Shaping a minibinder for a PemK/MazF toxin

The target is a PemK/MazF family toxin from Halosimplex, part of a type II toxin-antitoxin system, and this sequence may be one domain of it: MSEHLRCEVVTHPAIFQSYNRPYVIVSQSANPDYPDQQIALGISTTNAQDSIPISADDWEVGQLSKQSYIVPRYPTVLSATNINHTVGALSQQVVDEAVEALSETIGYS

The starting binder has 66 residues: SMYEEMLAYQHRLYLLLFSMIAKDLEKKDPEKAKRVREKIRELPALGSKDPKAMGKIVEQIKSLLQ

Predicted complex (target, then binder):
């Protein structure tokens, strides 16, 4: 039905849980083997050491009610059919920063 | 079982995550991206029922990304 794009912030159930939480989509498109699924990073109100704070200027559209942080070290798979709603969208710049942080975590084997 | 579901999720996560990274890498270093994509193809062939072999493939991909 609707296509979800990179930088969109959506709510989706947490892995193996029944409650929804916000995620930012970081993959450009779905994988052809899993056409409704994309990679996302969780968004938390807890500021861990490796988290990226979301400032007001980082929102292209929308907002979250509390100060929030992108958590790049735990990527997750979202299914488009399980997305509850779209919160808004973050700037390409902050999403690129988050993906760079994710890539650095993977690169340190 | 829940354990088998977690392994299947991990397999899908690695496949999708590394495919995204390889696609992003294509612009910067297409030869490395090609080698990474070739290694990623071993994940679907393996399936999720051998976590040690899956882990070995994941470490090999990480090594290629360095």
């Amino acid at each position: 039905m609707s296509e979800h794009l990179r930088c969109e912030v959506v709510t989706h159930p947490a892995i193996f849980q029944s409650y929804n939480r916000p995620y930012v989509i970081v993959s450009q498109s779905a994988n052809p083997d899993y056409p409704d699924q994309q990679i996302a990073l969780g968004i938390s109100t807890t500021n861990a050491q490796d988290s990226i704070p979301i400032s007001a200027d980082d929102w292209e559209v929308g907002q979250l009610s509390k100060q929030s942080y992108i958590v790049p070290r735990y990527p997750t798979v979202l299914s488009a059919t399980n997305i509850n709603h779209t919160v808004g969208a973050l700037s390409q710049q902050v999403v690129d920063e988050a993906v760079e942080a994710l890539s650095e975590t993977i690169g340190y084997s | 079982s829940m354990y088998e579901e977690m392994l299947a999720y991990q397999h899908r996560l690695y496949l999708l995550l590394f495919s995204m990274i390889a696609k992003d890498l294509e612009k910067k270093d297409p030869e490395k991206a090609k080698r990474v994509r070739e290694k990623i193809r071993e994940l679907p062939a393996l399936g999720s029922k051998d976590p040690k072999a899956m882990g070995k493939i994941v470490e090999q991909i990480k090594s290629l990304l360095q």

The site on the target spans strand residues Q37, I39, T76 and V77, a helix running through V99 to I106, and loops bearing F16, Y34, P75 and Y108. The binder lays its first helix across this surface. All structures and binding effects here are computed, not measured, and may be mistaken.

Q: What happens with binder swaps M6->A/L17->R? M6 rests on the target's F16, and L17 on its I39 and P75.

A: The variant scores far below the start, with no reliable bound arrangement. A charge in a greasy patch and a shortened contact with F16 are both plausible causes.

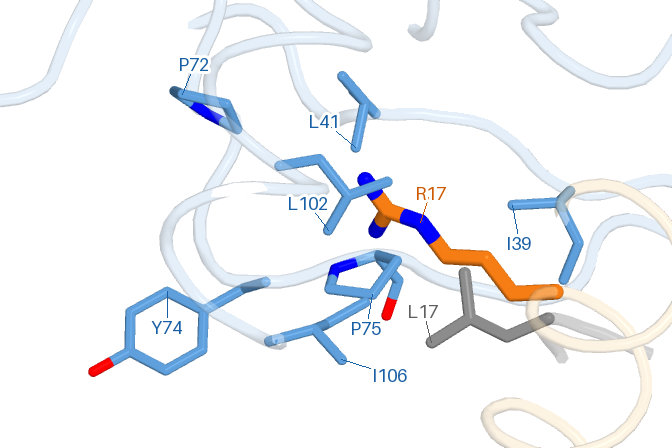
L17->R, overlaid on the earlier pose near I39 and P75, with the old side chain gray, the new one orange and target residues blue. Each close-up shows one of several predicted models, with close polar atoms joined by dashes; the text counts only contacts that most of the models share.

Q: And L17->M/D24->N? L17 meets the target's I39 and P75, while D24 only grazes its V99.

A: This pair is computed to be strongly unfavorable, and its placement is uncertain. Methionine keeps the nonpolar character, so perhaps shape matters at 17, or the charge at 24 does.

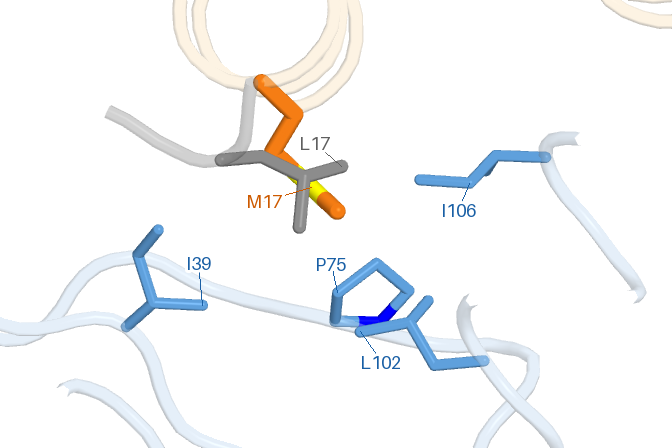
L17->M beside target residues I39, P75, L102 and I106.

Q: How does E5->V/L13->S fare? E5 brushes the target's F16, and L13 covers its T76 and V77.

A: It scores far below the start and cannot be placed with confidence. Small, polar serine probably leaves the strand poorly covered, though valine may also weaken the binder's helix.

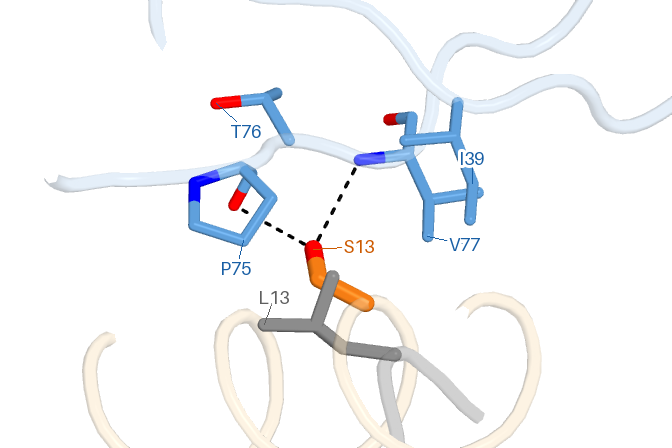
L13->S beside target residues P75, T76 and V77.

Q: What about E59->S/K62->T, in the binder's third helix? E59 has no lasting target contact, and K62 just reaches the target's I106.

A: The result is computed to be very unfavorable, with no dependable binding geometry. Such light contacts do not explain it, although both new residues are poorer helix formers.

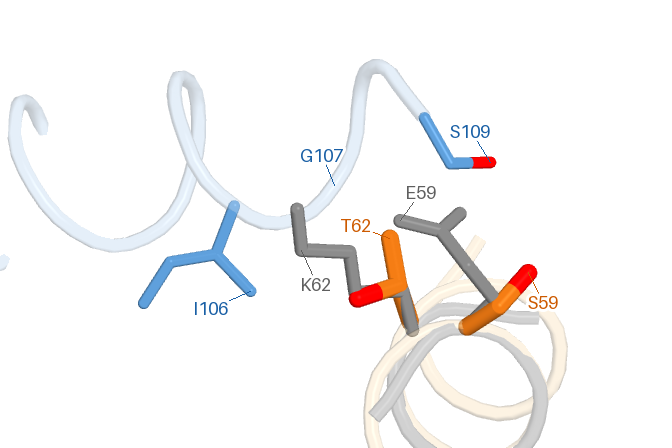
E59->S/K62->T, overlaid on the earlier pose near I106, G107 and S109.

Q: What does K23->E do? This first-helix lysine skims the target's S29.

A: It scores far above the start and becomes the current lead. E23 holds no persistent target contact itself. Elsewhere, binder L13 gains P75, L15 gains D33, and L17 trades I39 and P75 for L102. Reversing the charge may let the helix settle differently, but the contacts give no direct explanation.

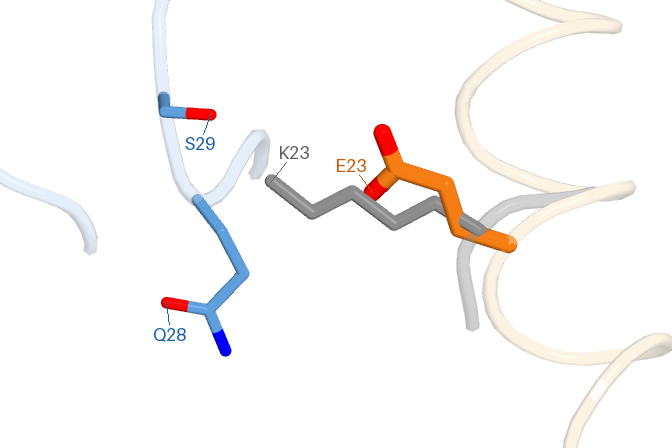
K23->E beside target residues Q28 and S29.

Q: With E23 in place, what comes of Y9->H/L16->Y? Y9 touches the target's I15 and V77 and hydrogen-bonds to T76 and the V77 backbone. L16 nestles among N31, Y34, I39 and V77.

A: The pair scores far below the current lead and yields no trustworthy complex. Tyrosine may be too bulky for the enclosed spot at 16, but this round cannot separate the swaps.

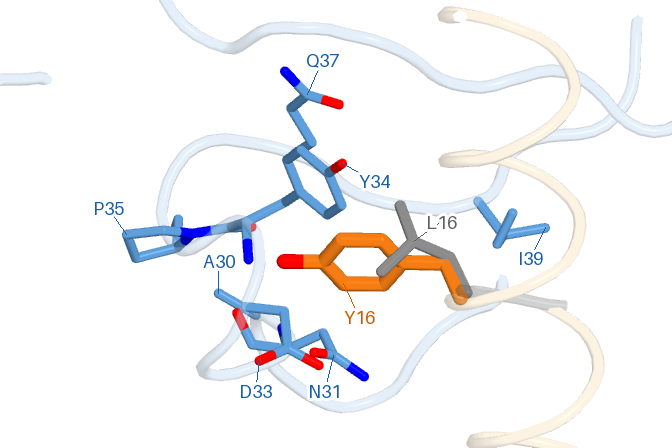
L16->Y, overlaid on the earlier pose near N31, Y34, Q37 and I39.

Q: How about I21->F? In the current lead, I21 leans on the target's I106 and Y108.

A: The swap is computed to be unfavorable. F21 keeps I106 and reaches L102 and S103, but leaves Y108. Binder L17 returns from L102 to I39 and P75, and D24 loses its hydrogen bond and packing with Y108. Letting go of that tyrosine may outweigh the ring's gains.

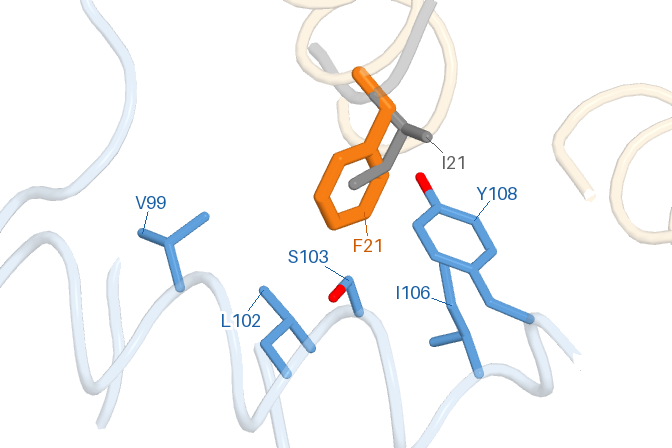
I21->F beside target residues L102, S103, I106 and Y108.

Q: What follows from M6->H/M20->I? M6 lies against the target's F16, and M20 against V26, S27 and I39.

A: This variant lands far below the current lead, its docking left in doubt. Branched isoleucine may lack methionine's flexible reach, or the more polar histidine may suit F16 poorly.

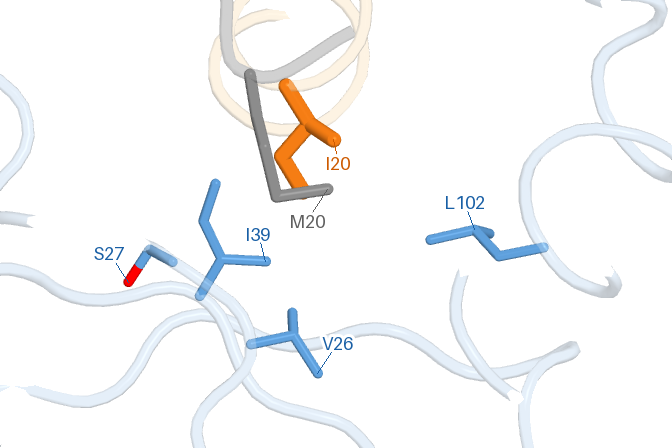
M20->I beside target residues V26, S27 and I39.

Q: What is the effect of L13->F? L13 now sits on the target's P75, T76 and V77.

A: On its own, this swap is computed to be strongly unfavorable, and no convincing bound structure emerges. Both side chains are hydrophobic, so the likely trouble is a rigid ring in a space that fits leucine.

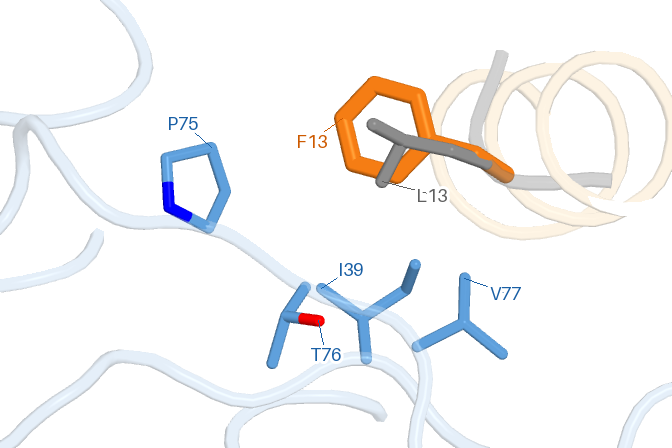
L13->F beside target residues I39, P75, T76 and V77.

Q: Where does E5->D/R12->M lead? E5 contacts the target's F16, while R12 lies along Y34 and hydrogen-bonds to Q37.

A: It scores far below the current lead. D5 still meets F16, and M12 touches Y34, Q37 and V77 but makes no hydrogen bond. Binder L15 also loses D33. The missing bond to Q37 is a reasonable suspect, though aspartate is also less comfortable in a helix.

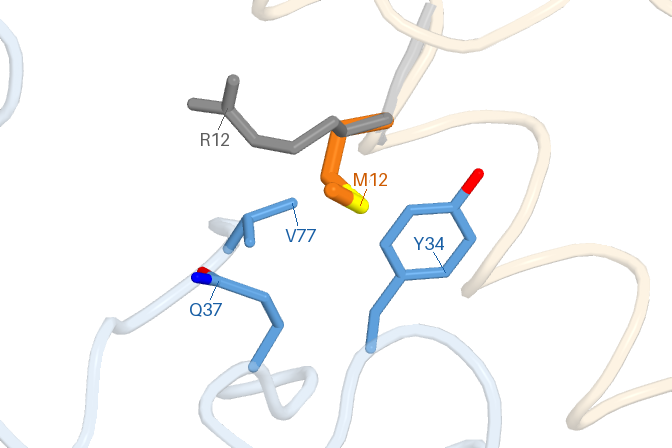
R12->M beside target residues Y34, Q37 and V77.

Q: And L25->W/R41->N? L25 presses on the target's Y108 and forms a backbone hydrogen bond with it. R41, in the binder's second helix, makes a salt bridge to the target's D33.

A: Together they are computed to be very unfavorable, leaving the binder's position unresolved. Tryptophan could crowd Y108, and neutral asparagine cannot keep the salt bridge.

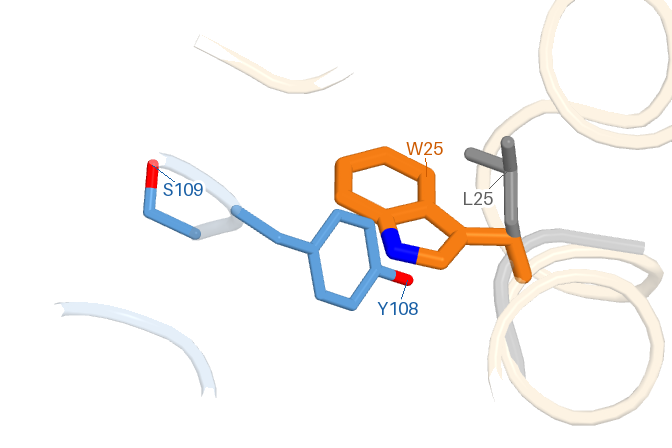
L25->W, overlaid on the earlier pose near Y108 and S109.

Q: What happens when Y9->H/I21->F come together? Y9 engages the target's I15, T76 and V77, and I21 its I106 and Y108.

A: The combination scores above the current lead and replaces it. H9 keeps I15 and the hydrogen bond to T76 but releases V77. F21 spans L102, S103, I106 and, this time, Y108. Binder R12 gains V77 and L17 gains I39, while L15 loses D33 and L16 loses Y34. Since I21->F alone scored lower, the smaller histidine may help the helix seat, either by itself or by accommodating F21. Its success here also casts suspicion on L16->Y in the earlier pairing.

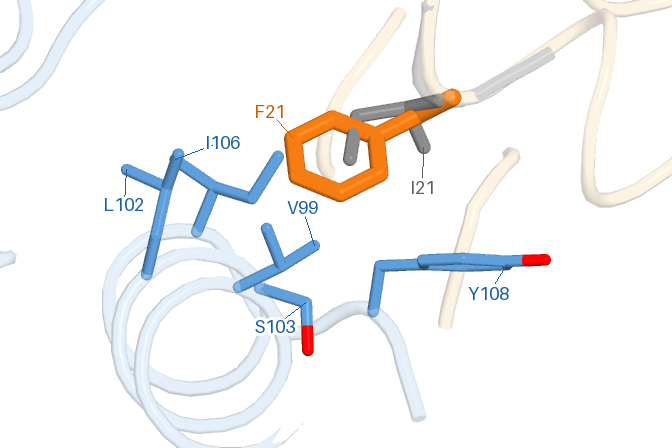
I21->F beside target residues V99, L102, S103, I106 and Y108.

Q: On this design, what does E5->A do? E5 touches the target's F16.

A: It scores about level with the current lead and is not kept. A5 still reaches F16, and binder R12 adds packing against Q37. The acid seems dispensable, which suggests, without proving, that changes at 12 and 13 drove the earlier losses involving position 5.

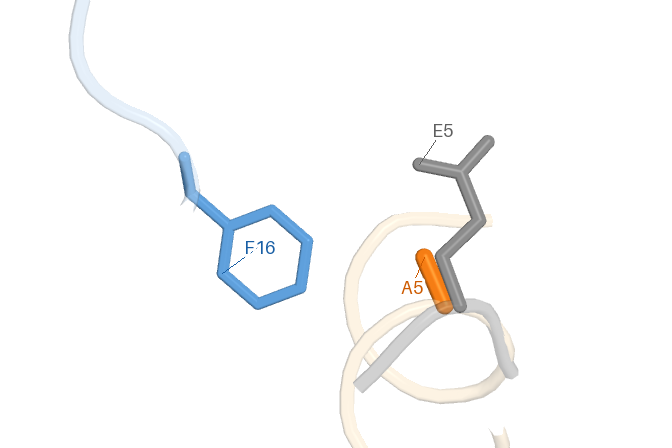
E5->A beside target residue F16.

Q: How does F21->W/L65->D turn out? F21 covers the target's L102, S103, I106 and Y108, and L65, in the third helix, also meets Y108.

A: The variant falls far below the current lead, with no credible placement. Tryptophan may overfill the space, and aspartate brings a charge where leucine gave nonpolar cover. Either could be responsible.

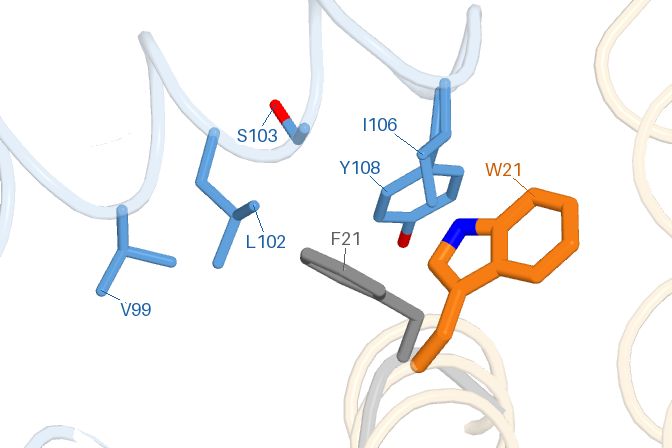
F21->W, overlaid on the earlier pose near L102, S103, I106 and Y108.

Q: What about F21->I/I57->L? F21 lies on the target's L102, S103, I106 and Y108, while third-helix I57 makes no sustained target contact.

A: The change is computed to be roughly neutral, so the current lead stays. I21 touches only I106 and Y108, L57 remains clear of the target, and binder L17 loses I39. The ring thus appears optional, hinting that H9 supplied the earlier gain, though the swap at 57 clouds the comparison.

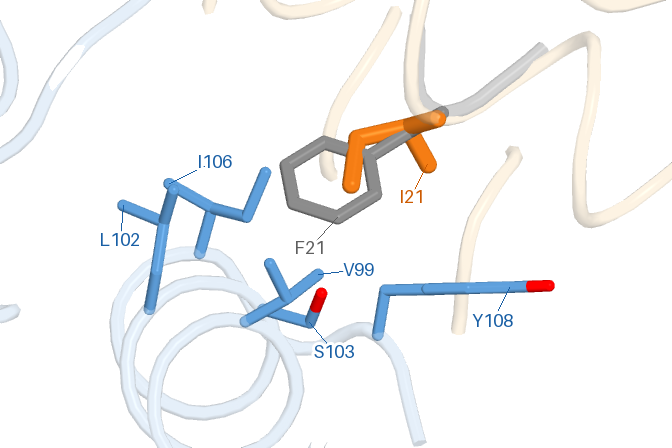
F21->I beside target residues L102, S103, I106 and Y108.

Q: What results from R12->Q/L16->W? R12 rests on the target's Y34 and V77 and hydrogen-bonds to Q37. L16 fits among N31, I39 and V77.

A: This pair scores far below the current lead, and the model cannot settle on a complex. Glutamine may be too short to replace arginine, and tryptophan, like tyrosine, may be too large at 16.

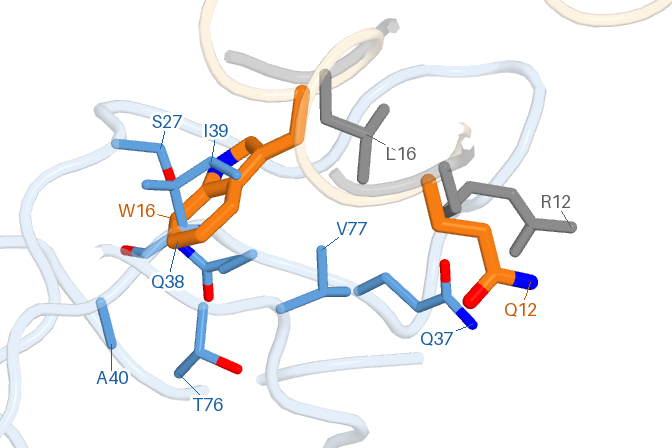
R12->Q/L16->W, overlaid on the earlier pose near Q37, I39, T76 and V77.

The best design overall carries Y9->H/I21->F/K23->E. It scores far above the start, and its interface is predicted with confidence: SMYEEMLAHQHRLYLLLFSMFAEDLEKKDPEKAKRVREKIRELPALGSKDPKAMGKIVEQIKSLLQ

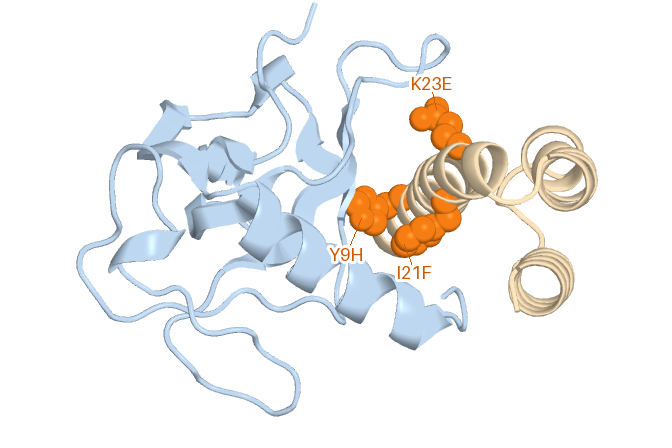
The final complex, with the target pale blue, the binder pale orange and the changed side chains as orange spheres.

For this target, the predictions favor a helix with a nonpolar face of moderate bulk. Binder L13, L16, L17 and M20 cover the region around target V26, I39, P75 and V77, while M6 meets F16. Binder F21, D24, L25 and L65 gather around target Y108, and either phenylalanine or isoleucine appears workable at 21 when H9 is present. The favored polar contacts are binder H9 to target T76, R12 to Q37 and D24 to Y108. Glutamate is strongly preferred to lysine at 23, despite making no steady contact, and position 5 tolerates alanine.

The clearest thing to avoid is phenylalanine at 13. Paired swaps also caution, less firmly, against large rings at 16, tryptophan at 21 or 25, polar or charged residues at 13, 17 or 65, and giving up R12 or R41.